Target, a CENP-V/GFA domain-containing protein from Alphaproteobacteria: MTGTCLCGAVSVTIDAKPDFIHDCNCDLCRKSGGAWGYFSASQISTDGSTLSVMRTDKAEPAAEVHSCRSCSATTHFTMAKSFTDKHGPIDMVGVNMRLFSPMDLEGVEVRFPNGRDWSGDGAFEYRRPAITIGDDIGW

Starting binder, a nanobody: EVKLVESGGGLVQPGGSLRLSCAASGSTSSILIMGWYRQTPGKQRDLVADIFVLGGADYGDSVKGRFTISRDNTKNTVYLQMNSLKPEDTAVYYCYGRGLSRIEYWGQGTQVTVSS

Predicted structure:
């Protein structure tokens, strides 16, 4: 299935629904608008031109965030090389699941970590109960 | 293509502690979640704890505050520190891994017995 940015210039194609979506409220996720499904690099393909940036409010960011060069919609993140050099290889891409129609995501669980208050280790706190995307509960 | 090997189980008195380890080998860079489930005879496996590859742990309600999960991606190993153990914690503990594309990996299990 394929999700697109607002203007259609960037598309992300995935081979299956994600296991779950992280709709986190940390500064990165709030300010980028990203809500992430996780995939290996071989499970996705991207088409179109993106800008990539690393967050500047942390010393050791894990992610490089991509957005459409034309409409600024957040499309996905890739693992920062400096992070994987230190912590070992991680074959993961975070796809912004907001690029996809909620109808395409029916049955997917959405989890709501409280990333704003999370220390960076230990238990996630959740700011609300998880939901499953369906007819009665939009996401 | 991923193998999980548990260690650290055994017999312990109530109030005691144990530390479980699970080493992953094979195609470990694609393991999204690692953790532990436990099972008593005749029941389904229950989540004990799991931890996301970038950090962030979830705990079952009955172990929250007593157990701590941690993950070392450089060693492809997950640890479970179990404190203040109770007889109801007696179970077979299975290491669990969830790969991308919903692929699940299970260890063979290690027995934990809490008894005086």

The target site includes strand residues Y38, F39, S40 and M92, helix residues Q43 and F83, and loops spanning K17 to H22, P89 to D91 and W118 to Y126. Both chains are numbered sequentially, without an antibody numbering scheme. All structures and outcomes come from a computer model's assessment of the interface, not from measurement.

## Trial 1

Q: Binder G56 in CDR2 grazes target W118, G122 and F124. Binder R102 in CDR3 forms a salt bridge with target D19 and hydrogen-bonds to P18's backbone. What do G56K and R102G do together?

A: The modelled interaction gets weaker. K56 rests against target W118 and F124, but G102 scarcely reaches D19, and binder D58 loses its hydrogen bond to target Y126. The missing salt bridge may contribute, though neither swap is isolated.

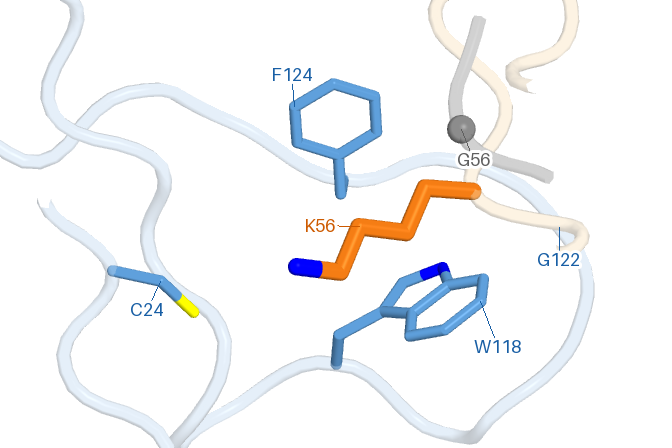
G56K near target W118, G122 and F124, with the old side chain gray, the new one orange and target residues blue. Throughout, dashed lines are the polar contacts of just the one model drawn; the text goes by what most predictions agree on, which may be fewer bonds.

## Trial 2

Q: Binder L32 in CDR1 lies against target F20, Y38 and M92. How does L32Y fare?

A: The modelled interface improves, making this the current lead. Y32 keeps those neighbours and hydrogen-bonds to target D19. Binder L100 gains target M92, while binder S101 loses its bond to target Q43. Tyrosine probably suits a greasy patch with an acidic edge.

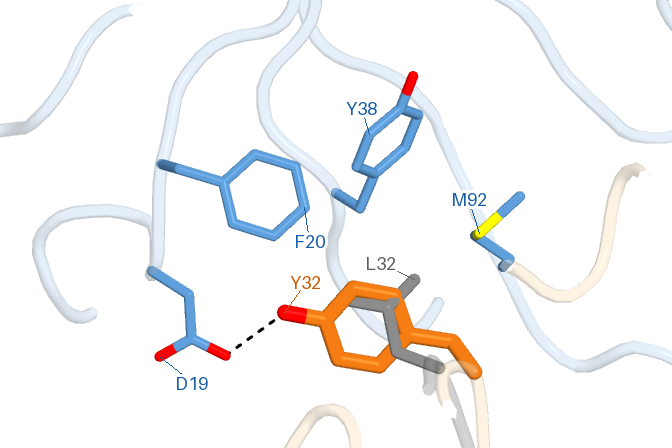
L32Y among target D19, F20, Y38 and M92.

## Trial 3

Q: Binder R98 in CDR3 makes a salt bridge with target D19. What follows from R98I?

A: The variant is a poorer predicted binder. I98 finds no lasting contact, and binder Y32 comes away from target Y38. A short hydrocarbon likely has nothing to offer the aspartate.

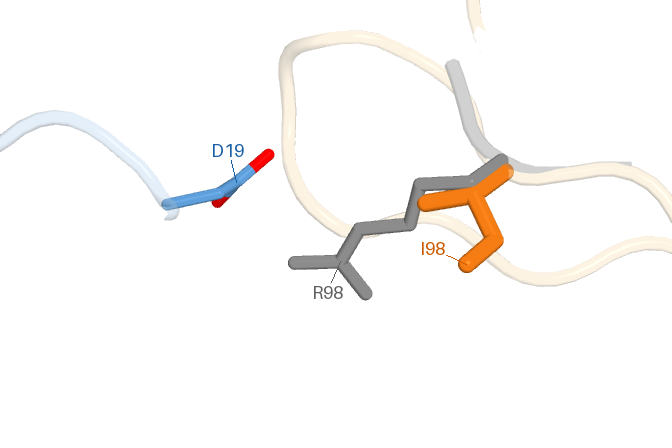
R98I beside target D19.

## Trial 4

Q: Binder F52 in CDR2 nestles against target H22, Y38 and M92. What is the effect of F52V?

A: It ranks far worse, and the model cannot place the nanobody reliably. Valine is also hydrophobic, but presumably too small to fill the ring's space.

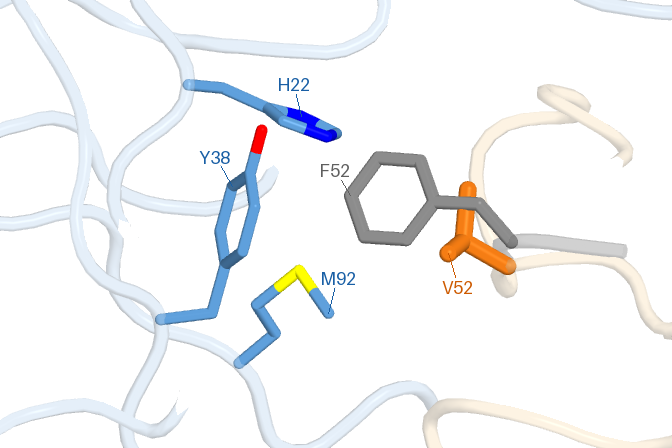
F52V with target H22, Y38 and M92.

## Trial 5

Q: In CDR2, binder L54 touches target M79, F83 and M92, while binder D58 hydrogen-bonds to target Y126. What happens with L54N and D58Y?

A: The modelled interface deteriorates sharply, leaving no trustworthy arrangement of the chains. Putting a polar amide among hydrophobic residues could be responsible, as could replacing the aspartate with a bulky ring.

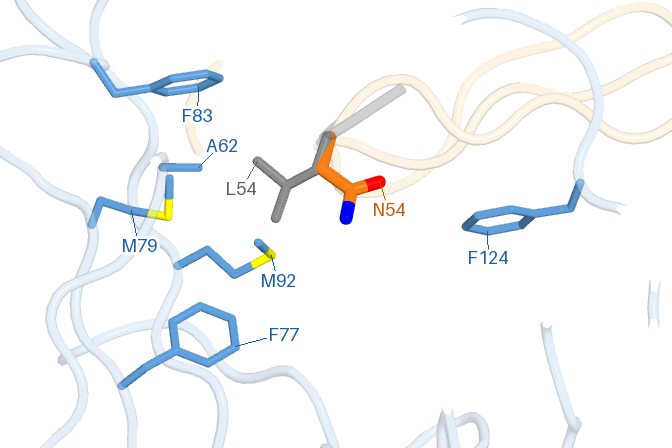
L54N, overlaid on the current lead's pose, near target M79, F83 and M92.

## Trial 6

Q: Binder R98 pairs its charge with target D19. How does R98H compare?

A: It is inferior by the score. H98 touches and hydrogen-bonds to D19, but forms no salt bridge. Histidine is mostly neutral, which suggests that charge matters here.

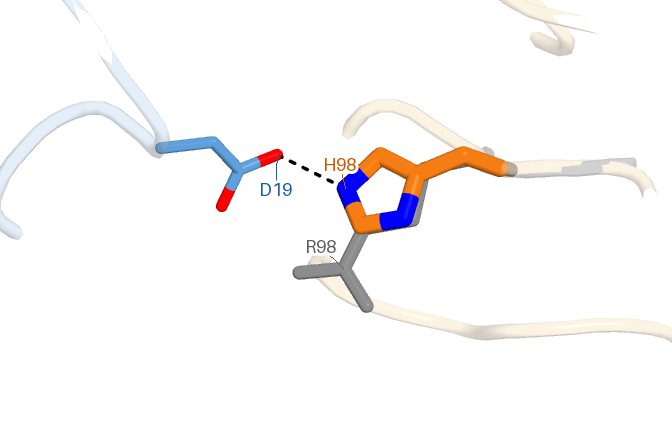
R98H beside target D19.

## Trial 7

Q: Binder Y32 hydrogen-bonds to target D19 and sits against F20, Y38 and M92. What does Y32K bring?

A: The modelled interaction gets much weaker. K32 keeps target M92 and bonds to D91's backbone, but leaves D19, F20 and Y38. A flexible, charged chain seems ill suited to this largely aromatic patch.

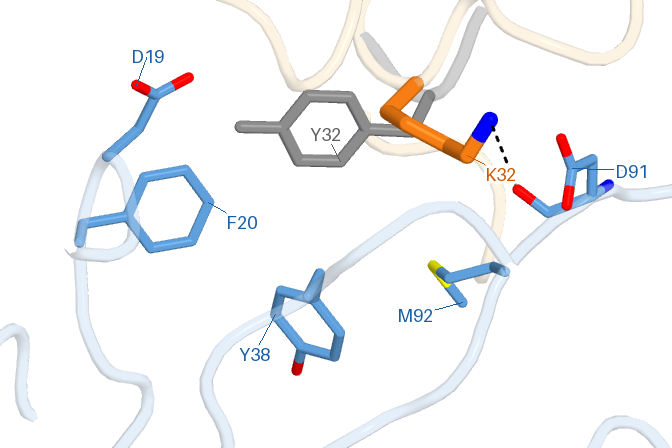
Y32K with target D19, F20, Y38, D91 and M92.

## Trial 8

Q: Binder Y32 offers its hydroxyl to target D19 and its ring to F20, Y38 and M92. Where does Y32S rank?

A: It ranks worse. S32 holds no stable contact with the target, probably because its hydroxyl sits on too short a side chain.

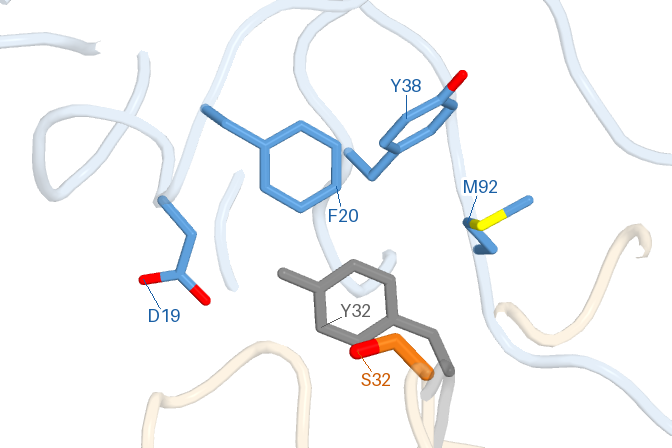
Y32S among target D19, F20, Y38 and M92.

## Trial 9

Q: In the current lead, binder R102 has a salt bridge to target D19 and a hydrogen bond to K17's backbone. What comes of R102K?

A: The ranking is about level, so the lead stays. K102 makes both bonds, suggesting that either long, positive side chain can serve.

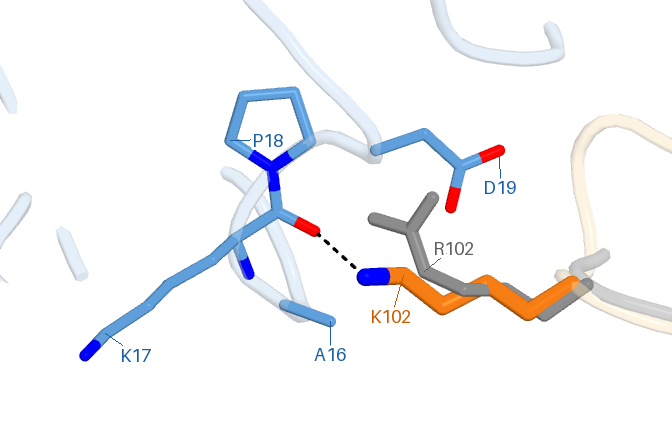
R102K near target K17, P18 and D19.

## Trial 10

Q: Binder I33 in CDR1 leans on target F20. How does the model respond to I33R?

A: This is a much poorer predicted binder. R33 still touches F20 but lies close to target R111, and binder Y32 loses target Y38. Repulsion between the arginines is a likely cause.

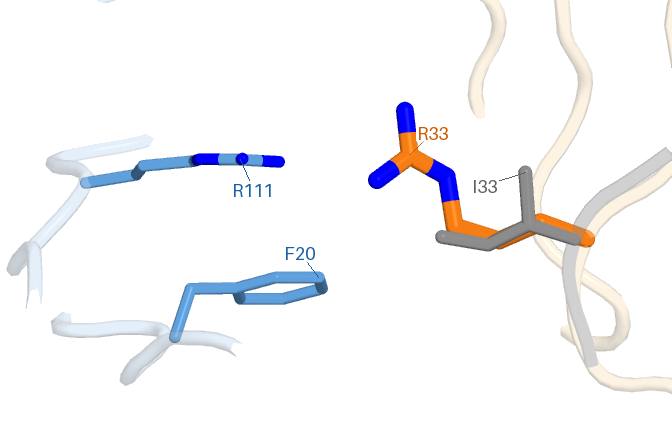
I33R with target F20 and R111.

## Trial 11

Q: Binder Y32 contacts target D19, F20, Y38 and M92, and binder R102 bonds to target K17 and D19. What do Y32W and R102N produce?

A: The pair is far inferior by the score. W32 shifts onto target Y38, F39 and S40 and bonds to D91's backbone, while N102 only brushes D19. Binder L100 trades target Y38 and M92 for Q43, to which binder S101 bonds again. Both swaps give up bonds to D19, so either may be costly.

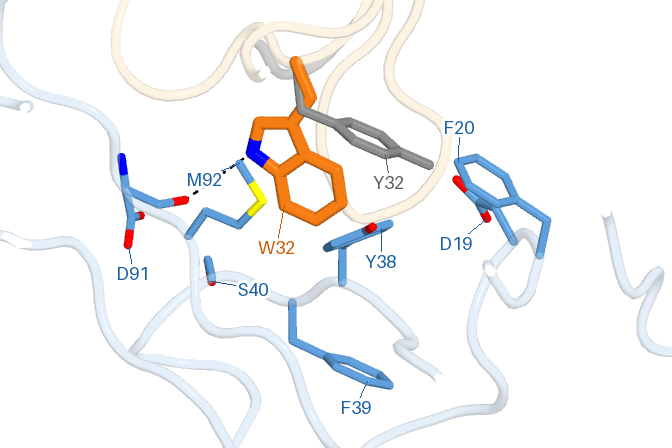
Y32W with target D19, F20, Y38, F39, S40 and D91.

## Trial 12

Q: Binder G56 skims target W118, G122 and F124, and binder S101 in CDR3 skims target Q43. What is the result of G56N with S101T?

A: The variant is a better predicted binder and becomes the current lead, carrying both swaps alongside Y32. N56 settles against target W118 and F124, while T101 still hardly meets Q43. Binder G55 gains a backbone hydrogen bond with target G122, though binder F52 and L54 lose target H22 and M79, respectively. A closer fit to the target loop is plausible, but neither swap can be credited alone.

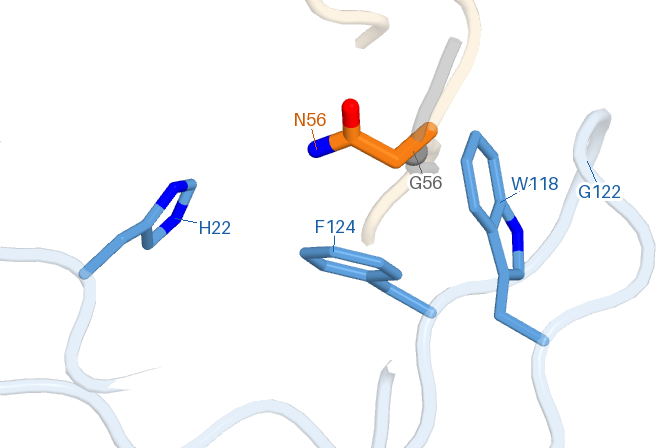
G56N near target W118, G122 and F124.

## Trial 13

Q: In CDR2, binder N56 rests on target W118 and F124, and binder Y59 on target A123. How do N56S and Y59R fare?

A: The modelled interface deteriorates. S56 keeps only F124, and R59 forms a salt bridge with target E125. Binder G55 and A57 lose their backbone bonds to target G122, and binder D58 its bond to target Y126. These losses may outweigh the new bridge and minor packing gains, whichever swap causes them.

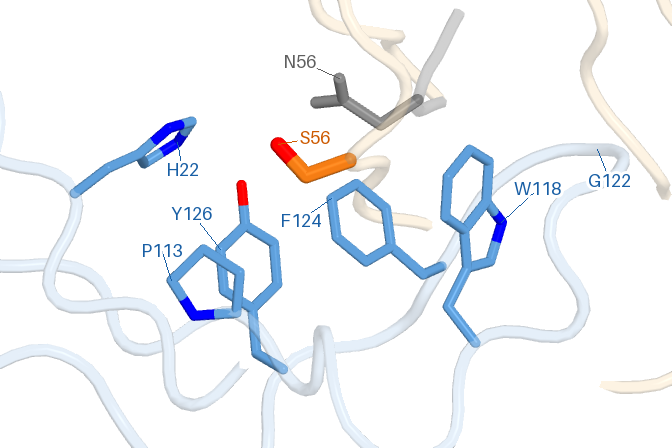
N56S near target W118, G122, F124 and Y126.

## Trial 14

Q: Binder R102 now touches target P18, bridges to D19 and bonds to the backbones of K17 and Y38. What does R102M do?

A: The modelled interaction gets weaker. M102 lies against P18 and D19 without the polar bonds. Since lysine is tolerated, length without charge appears insufficient.

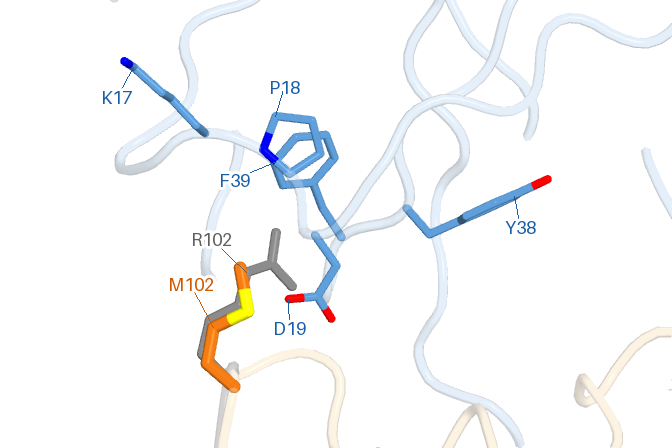
R102M with target K17, P18, D19 and Y38.

## Trial 15

Q: Binder Y32 bonds to target D19 beside F20, Y38 and M92. Binder L100 in CDR3 covers target Y38, F39, S40 and M92, and its backbone bonds to Q43. What about Y32W with L100Y?

A: The combination ranks far worse. W32 leaves D19 and F20 and spreads onto F39, S40 and D91. Y100 touches only S40 and Q43, and binder I33 loses target F20. Tryptophan may crowd position 100, as in trial 11, but it is never tested alone.

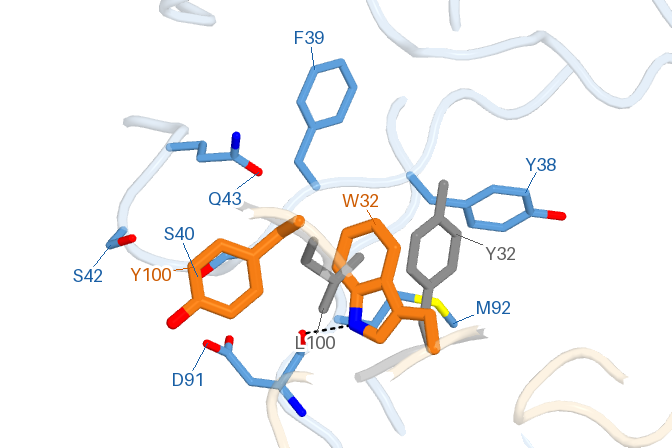
Y32W and L100Y with target Y38, F39, S40, Q43, D91 and M92.

## Trial 16

Q: Binder R98 still forms its salt bridge with target D19. How does R98Q turn out?

A: It is a much poorer predicted binder. Neutral Q98 makes only glancing contact with D19, again pointing to charge. The contacts do not explain why it fares worse than isoleucine.

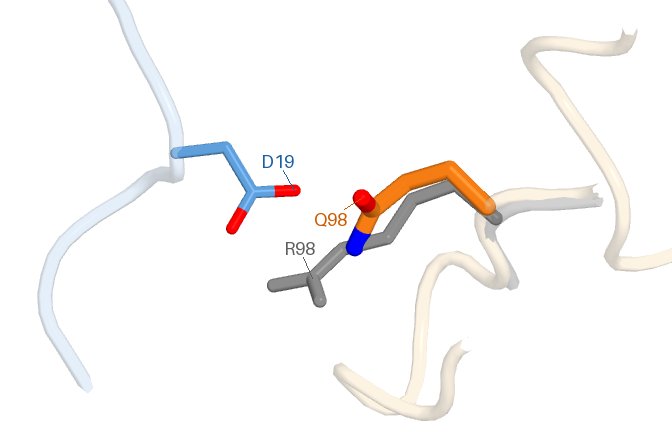
R98Q beside target D19.

## What the target wants

The best design comes from trial 12 and carries L32Y, G56N and S101T. It ranks far better than the start, with a confidently predicted interface.

Final sequence: EVKLVESGGGLVQPGGSLRLSCAASGSTSSIYIMGWYRQTPGKQRDLVADIFVLGNADYGDSVKGRFTISRDNTKNTVYLQMNSLKPEDTAVYYCYGRGLTRIEYWGQGTQVTVSS

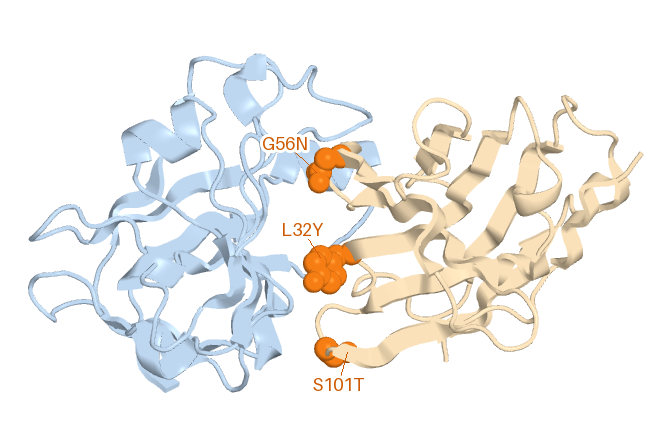
The final complex, with the target pale blue, the binder pale orange and side chains that differ from the start as orange spheres.

The predictions favor surrounding target D19 with arginine at binder position 98, arginine or lysine at 102, and tyrosine at 32, whose ring also meets target F20, Y38 and M92. Beside that hydrophobic patch, they favor phenylalanine at binder 52 and isoleucine at 33.

On evidence from paired swaps only, they also support binder L54 and L100 on the hydrophobic surface, N56 together with T101, and D58 and Y59 along the target's W118 to Y126 loop, with the backbone bonds to G122 intact.

The modelled results argue against neutral residues at binder 98 or 102, a small side chain at 52, and positive charge at 33 near target R111. At binder 32, they disfavor lysine, serine and probably tryptophan.